# A minibinder for an ATP-dependent RNA helicase

The target was an ATP-dependent RNA helicase from Mesangiospermae, possibly a single domain of it.

Target sequence: MDGIKDLDLENMDEFQVRSIPPLLDGKDVFRVVGTHYSENVGFLVPAVELLYEQCFTPSDGTGVVIICPTRKLASQAHTVAQNLLKYHTQTLGLVGGGATRMEEAGDLVKGVNLLVATPRRLLYHLQNTKGFIYKSLKAVAASFFLRDP

Starting binder sequence: MEKFERAFRKTLGKANARVSKSYGKDELEVFKILLEEAEKQGEDVNSSEYFRRHFLFIIYNKNGEIVQQIRGDGKDNENVPDVIEEEDEEED

Here is the predicted structure of the unmutated complex.
């Protein structure tokens, strides 16, 4: 489990060491990695590894979708994902981070393997963007804020 | 799809003492579209095992810290939470 070993030290500080704990069935996409992450998007590590191990290419389209409740969190996750993917061939996209729908559609139709999104903009593209490929989707991580009672 | 929606609503209940039908509505519509495509591709989108393997729900507090991670079948992520940190002190 040393695929992350080739990250350099500026990438998310603590991504040099990953541990993959044993899971119930041994094929878990979303294992929790607790070693030296800057934290709040540690689930991106197994997402990137899934795409790499399954050899995703742009023609496969989106294999993992990360849904964030705010633009700020989506932008943060996108930045971390850029660093995780810098030595990989898989493509990264962001919708709902401030770009226009036309710009986002252009990116989606080129083929996005890891997609970070806010919910409403993602729904828009699923409903309206021809050429958005997600037939090979393997995983979805969706986040929410805890609300006070 | 009813099984997944029930598990999703249970997850929202864990994250919020009051769950309204409108909370997570856009997300649920997204999930419906994605599950329809997965079913076209041959996945068993009605099984709890499929939901557990392929969906993760992350609950943040107002400070942006993860307080819970729940699989698509509504059960807690069985691995160590990523904020368990003997390594922050042990590694440095």
């Amino acid at each position: 489990m040393d695929g992350i070993k080739d990250l350099d030290l500026e990438n998310m500080d603590e991504f040099q060491v990953r541990s993959i704990p044993p899971l119930l069935d041994g094929k878990d996409v979303f294992r929790v990695v607790g070693t030296h992450y800057s934290e709040n998007v540690g689930f991106l590590v197994p997402a990137v590894e899934l795409l790499y191990e399954q050899c995703f290419t742009p023609s496969d389209g989106t294999g993992v979708v990360i849904i964030c409740p705010t633009r700020k969190l989506a932008s943060q996750a996108h930045t971390v994902a850029q660093n995780l993917l810098k030595y990989h061939t898989q493509t990264l996209g962001l919708v709902g981070g401030g770009a226009t729908r036309m710009e986002e559609a252009g990116d989606l139709v080129k083929g996005v393997n890891l997609l970070v999104a806010t919910p409403r903009r993602l729904l828009y593209h699923l409903q309206n963007t021809k050429g958005f490929i997600y037939k090979s989707l393997k995983a979805v991580a969706a986040s929410f804020f805890l609300r006070d009672p | 799809m009813e099984k997944f929606e029930r598990a999703f609503r249970k997850t929202l209940g864990k994250a919020n003492a009051r769950v309204s039908k409108s909370y997570g509505k856009d997300e649920l519509e997204v999930f419906k579209i994605l599950l329809e495509e997965a079913e076209k591709q041959g996945e068993d989108v009605n099984s709890s095992e499929y939901f557990r393997r392929h969906f993760l729900f992350i609950i943040y507090n107002k400070n942006g810290e993860i307080v819970q991670q729940i699989r698509g079948d509504g059960k807690d992520n069985e691995n160590v939470p990523d904020v368990i940190e003997e390594e922050d002190e042990e590694e440095d």

Every structure and binding outcome described here was computed rather than measured.

## The helices and first strand

Against the baseline, initially the starting design, the p.Asp26Glu mutant tied on predicted affinity. In the binder's second helix, Asp26 had rested against target Pro119 and Arg120, forming a salt bridge with the arginine. Glutamate preserved these interactions and also reached target Leu123, suggesting that either acid suited the site. Only predicted improvements were carried forward, so the baseline stood.

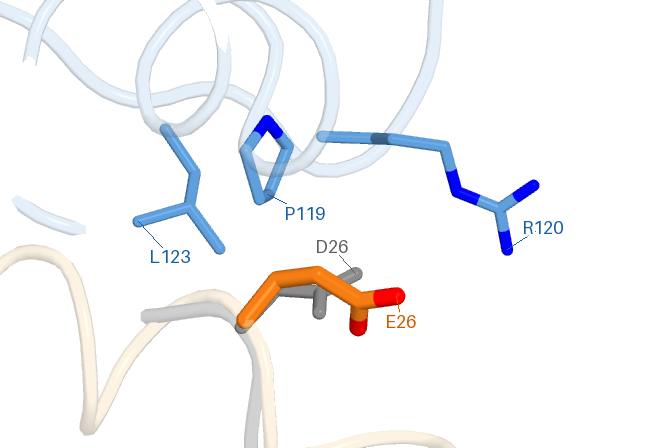
The p.Asp26Glu site with target Pro119, Arg120 and Leu123, showing the old side chain in gray, the new one in orange and target residues in blue. The close-ups each come from a single predicted structure, whose polar contacts are dashed; a bond that most other predictions lack is treated as absent in the text.

The p.Glu49Ile change hurt predicted binding. Neither side chain at this third-helix position made lasting contact with the target, yet the binder shifted, and its Arg71 lost its hold on target Asp28 and Phe30. The effect was presumably indirect, since the local contacts did not explain it.

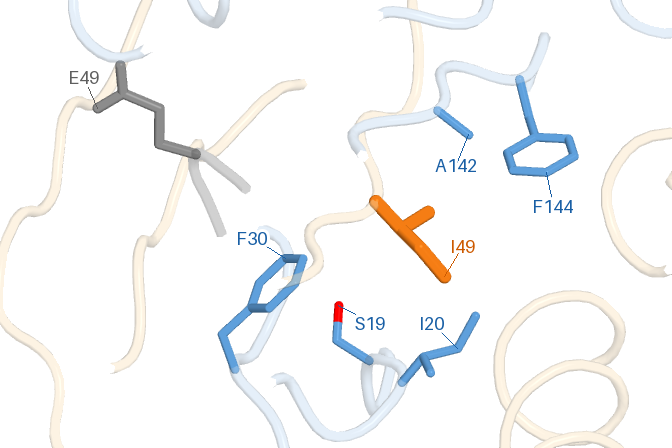
The p.Glu49Ile site, with the old binder overlaid on the new pose, and target Phe30, Ala142 and Phe144.

The p.Phe57Leu mutation seemed to diminish predicted affinity. Phe57, in the binder's first strand, had packed against target Ala142, whereas leucine only grazed Ala142 and Phe144. A small target residue such as alanine leaves room that a broad aromatic ring probably filled better.

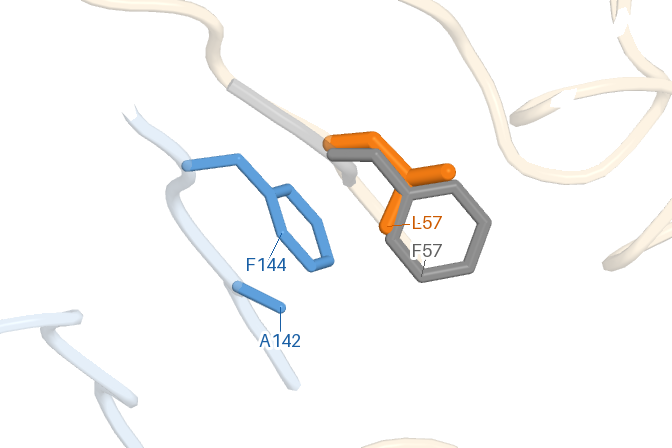
The p.Phe57Leu site with target Ala142 and Phe144.

Consider p.Tyr23Asp. Relative to the baseline, it lowered predicted affinity sharply. Tyr23, in the binder's second helix, had hydrogen-bonded to the backbone of target Phe145. Aspartate is much shorter and normally cannot donate a hydrogen bond, which may have mattered, but the mutant yielded no reliable pose to inspect.

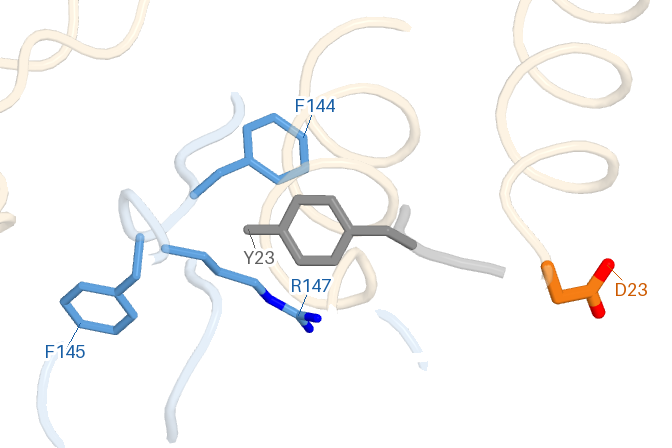
The p.Tyr23Asp mutant overlaid on the earlier pose, with target Phe144, Phe145 and Arg147.

## The strands and surrounding loops

After p.Phe55Tyr and p.Ile66Val together, the binder was predicted to bind much as before. In the first strand, tyrosine lay against target Val140 as phenylalanine had, and in a loop, valine took over isoleucine's contact with target Asn40. Elsewhere, binder Arg52 gained a salt bridge to target Asp28, while binder Arg71 let go of target Phe30. The conservative pair appeared tolerated but was not kept.

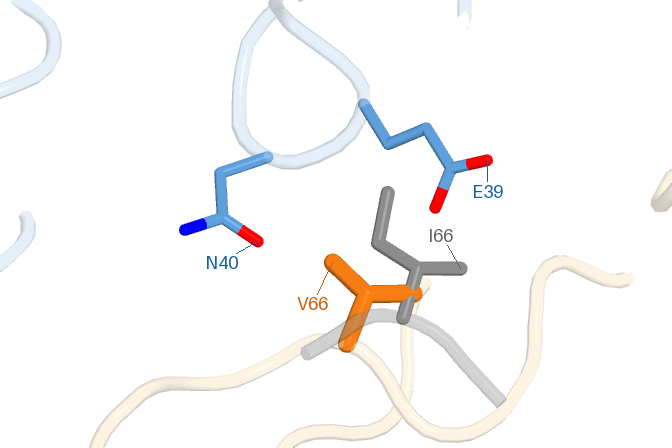
The p.Ile66Val site with target Glu39 and Asn40.

Honestly, the p.Glu43Tyr mutant looked like an improvement in predicted binding. Glu43, in a binder loop, had made no persistent contact with the target. Tyrosine formed a hydrogen bond to target Lys138, and the pose shifted. Its longer reach and polar tip plausibly suited this lysine, although the repositioning could also have contributed. This mutant became the baseline.

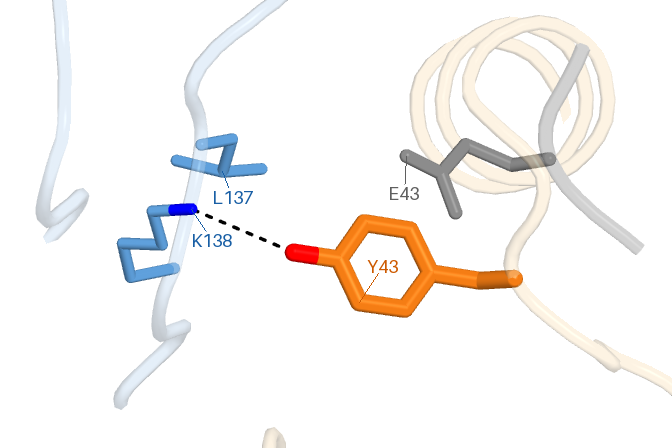
The p.Glu43Tyr site with target Leu137 and Lys138.

Against the new baseline, the p.Tyr60Asp mutant lost heavily on predicted affinity. Binder Tyr60 had packed against target Asn40, Leu73, Ser143 and Phe145 and hydrogen-bonded to the Asn40 backbone, while its own backbone paired with target Phe144 and Leu146. With aspartate, no dependable pose emerged. Burying a charge among largely nonpolar neighbors was probably costly, as it means shedding water with little in return.

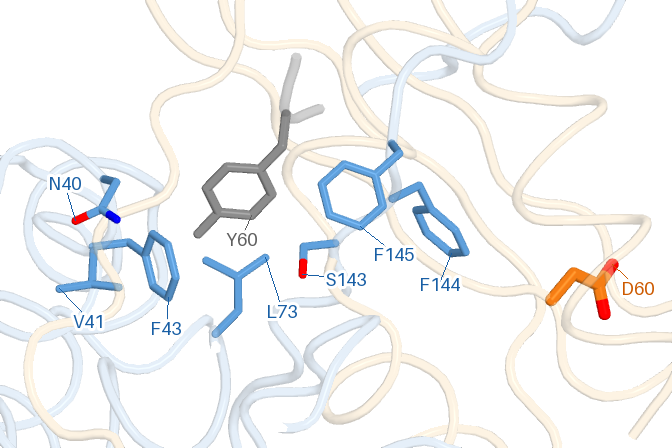
The p.Tyr60Asp mutant overlaid on the earlier pose, with target Asn40, Leu73, Ser143 and Phe145.

The p.Asp88Glu change was neutral for predicted binding. Neither acid in the binder's tail held on to the target, so lengthening the side chain while preserving its charge had little apparent reason to matter.

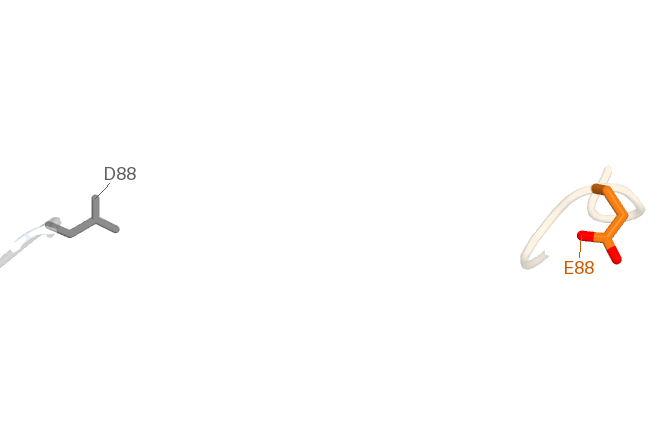
The p.Asp88Glu site, with the old binder overlaid on the new pose and no target residue near enough to draw.

The p.Tyr60Val mutation seemed to leave predicted affinity intact. In a shifted pose, valine gave up tyrosine's contacts with target Asn40, Leu73 and Ser143, but still touched Phe145 and kept the backbone pairing with Phe144 and Leu146. The ring was therefore apparently dispensable. Valine is nonpolar and favors strands, so aspartate's trouble more likely lay in its charge or poor fit to a strand than in its size.

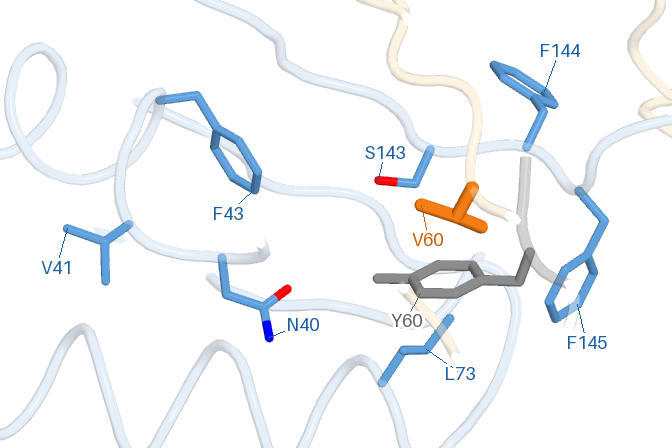
The p.Tyr60Val site with target Asn40, Leu73, Ser143 and Phe145.

Consider p.Val67Phe, which neither raised nor lowered predicted affinity. Both side chains, in the binder's second strand, leaned on target Leu146, and neighboring binder Ile66 lost contact with target Phe43. The extra bulk found no new partner, suggesting that a small hydrophobic residue sufficed.

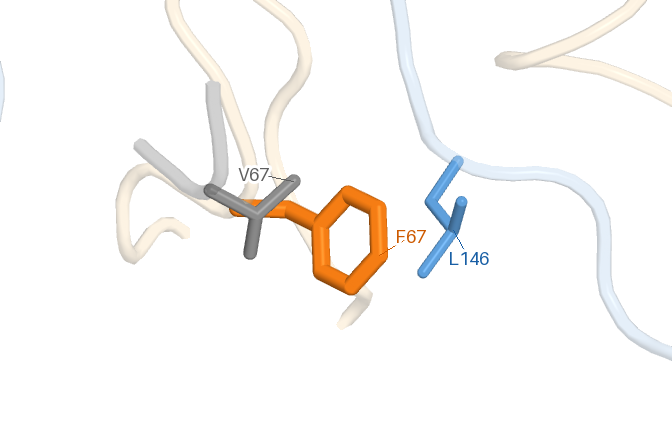
The p.Val67Phe site with target Leu146.

After p.Leu56Gly, the binder was expected to bind more loosely. Leu56, in its first strand, had nestled against target Phe30 and Ala141. Glycine preserved the backbone hydrogen bonds to target Val140 and Ala142 but had no side chain to offer, and the pose shifted. Strand pairing apparently needed support from hydrophobic packing here, and glycine's flexibility may have added to the cost.

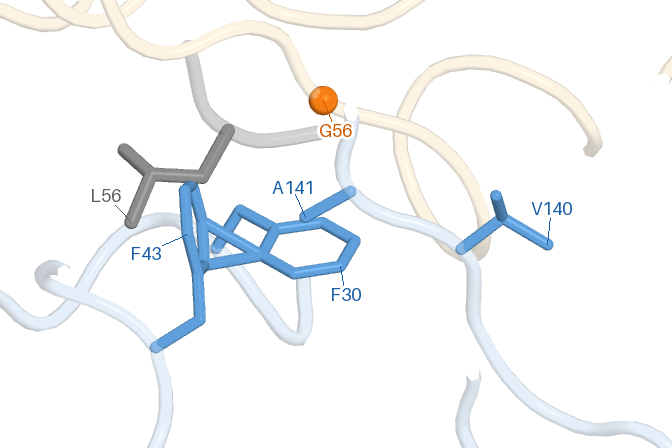
The p.Leu56Gly site with target Phe30, Phe43, Val140 and Ala141.

## The helical face and its neighbors

Frankly, the p.Tyr23Asn mutant looked like a large step backward in predicted binding. In this baseline, binder Tyr23 had packed against target Phe144 as well as bonding to the Phe145 backbone. Asparagine made no stable contact, and the binder adopted a different pose. Because asparagine is neutral, charge alone seemed unlikely to explain the earlier aspartate result: both replacements lacked tyrosine's reach and aromatic surface.

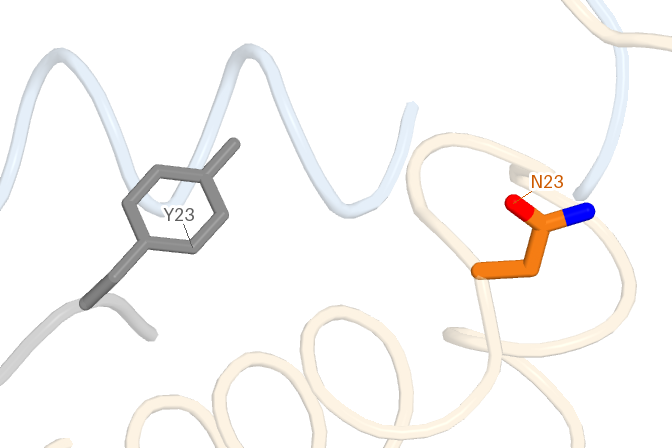
The p.Tyr23Asn site, with the old binder overlaid on the new pose and no target residue near enough to draw.

Against the baseline, the p.Asp73Pro mutant lost on predicted affinity. Neither residue in this binder loop engaged the target steadily, but the pose shifted, with binder Ile58 leaving target Ala141 and binder Leu56 meeting target Leu23. Proline restricts the backbone and may have reshaped the loop, though the contacts gave no clear cause.

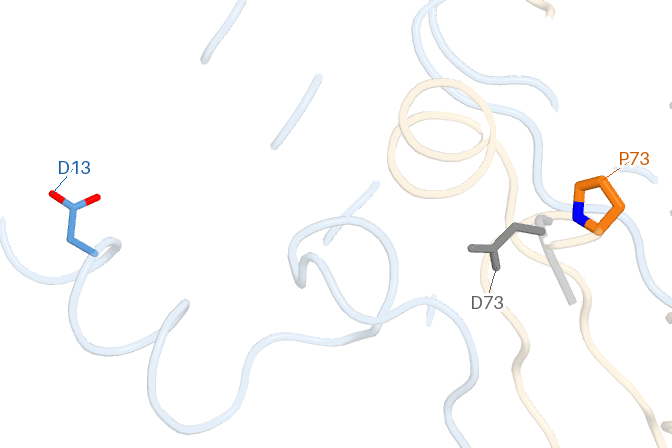
The p.Asp73Pro site with target Asp13.

Together, the p.Glu37Arg and p.Leu56Val changes hurt predicted binding. In the second helix, Glu37 had touched target Tyr134 and Lys135, while arginine retained only Tyr134, perhaps repelled by the lysine. Valine kept leucine's packing against target Phe30 and Ala141 and its backbone bonds, but the pose shifted. Either the charge reversal or the shorter strand side chain could have been responsible, and neither was tested alone.

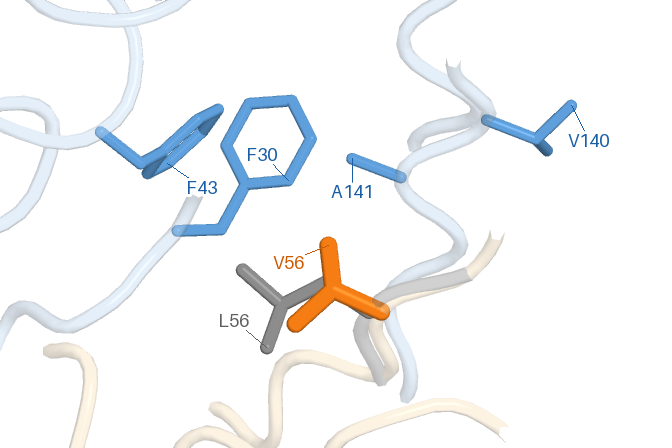
The p.Leu56Val site with target Phe30, Phe43, Val140 and Ala141.

The p.Glu49Leu mutation seemed to diminish predicted affinity drastically. Binder Glu49 still had no regular partner on the target, and the mutant could not be placed with confidence. As with isoleucine, contacts offered no explanation. A hydrophobic residue here may have disturbed the binder's fold or encouraged competing ways of docking.

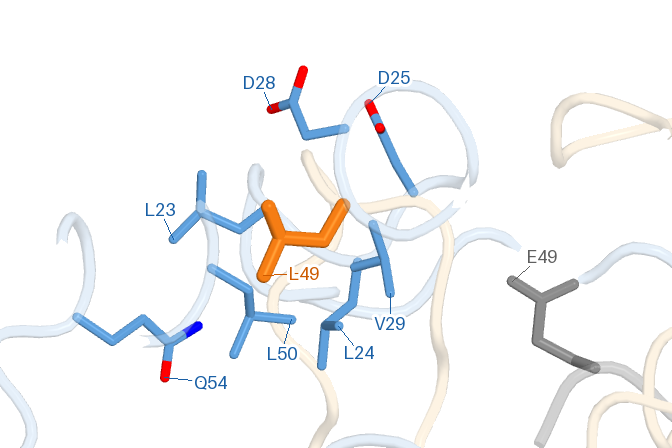
The p.Glu49Leu mutant overlaid on the earlier pose, with target Leu23, Leu24, Asp25, Asp28 and Val29.

Consider p.Glu27Met with p.Ile84Glu. Relative to the baseline, the pair raised predicted affinity. In the second helix, Glu27 had lain against target Pro119 and Phe144, whereas methionine reached Ile67, Ala142 and Phe144, a nonpolar patch that plausibly preferred a flexible, uncharged side chain. Binder Tyr23 gained contacts with target Pro69 and Pro119, and binder Val19 with target Phe144. Position 84 in the binder's tail had no lasting contact before or after. Methionine offered the more visible explanation, but the mutations were never separated, so neither could take the credit. Both were kept.

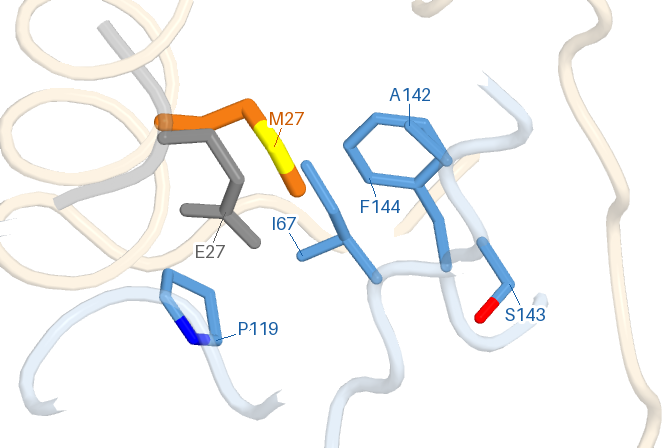
The p.Glu27Met site with target Ile67, Pro119, Ala142, Ser143 and Phe144.

## The whole interface

The best design combined p.Glu27Met, p.Glu43Tyr and p.Ile84Glu. It was predicted to bind better than the starting design, with a confidently modelled interface, although the Tyr43 hydrogen bond to target Lys138 was no longer among its steady contacts.

Final binder sequence: MEKFERAFRKTLGKANARVSKSYGKDMLEVFKILLEEAEKQGYDVNSSEYFRRHFLFIIYNKNGEIVQQIRGDGKDNENVPDVEEEEDEEED

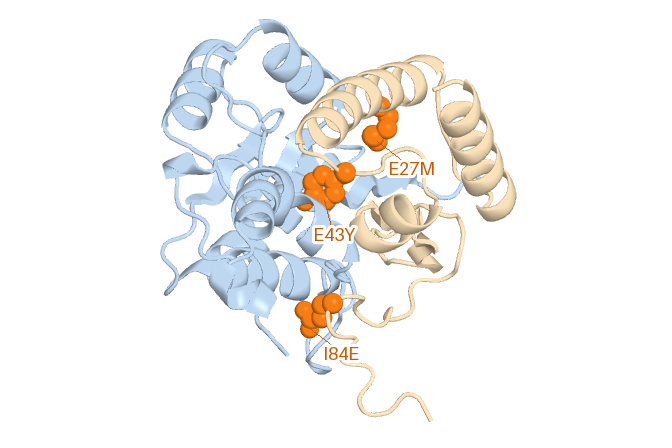
The final complex, with the target in pale blue, the binder in pale orange and side chains that differed from the start as orange spheres.

The predictions favored a binder whose strand, from His54 to Tyr60, paired with the target backbone from Val140 to Leu146 and backed that pairing with nonpolar side chains. On that strand, they preferred leucine to glycine at position 56 and phenylalanine to leucine at 57, and accepted tyrosine or valine at 60.

On the binder's second helix, they favored tyrosine at 23, beside target Phe144, and accepted either acid at 26, facing target Arg120. Methionine at 27 was favored together with glutamate at 84, as was tyrosine at loop position 43 on its own. Binder Val30, Ile33 and Leu34 covered the hydrophobic surface around target Leu126, though they were never varied.

The predictions argued against short polar residues at binder position 23, aspartate at 60, glycine at 56, and arginine at 37 combined with valine at 56. They also disfavored isoleucine or leucine at 49 and proline at 73, even though neither position held the target directly.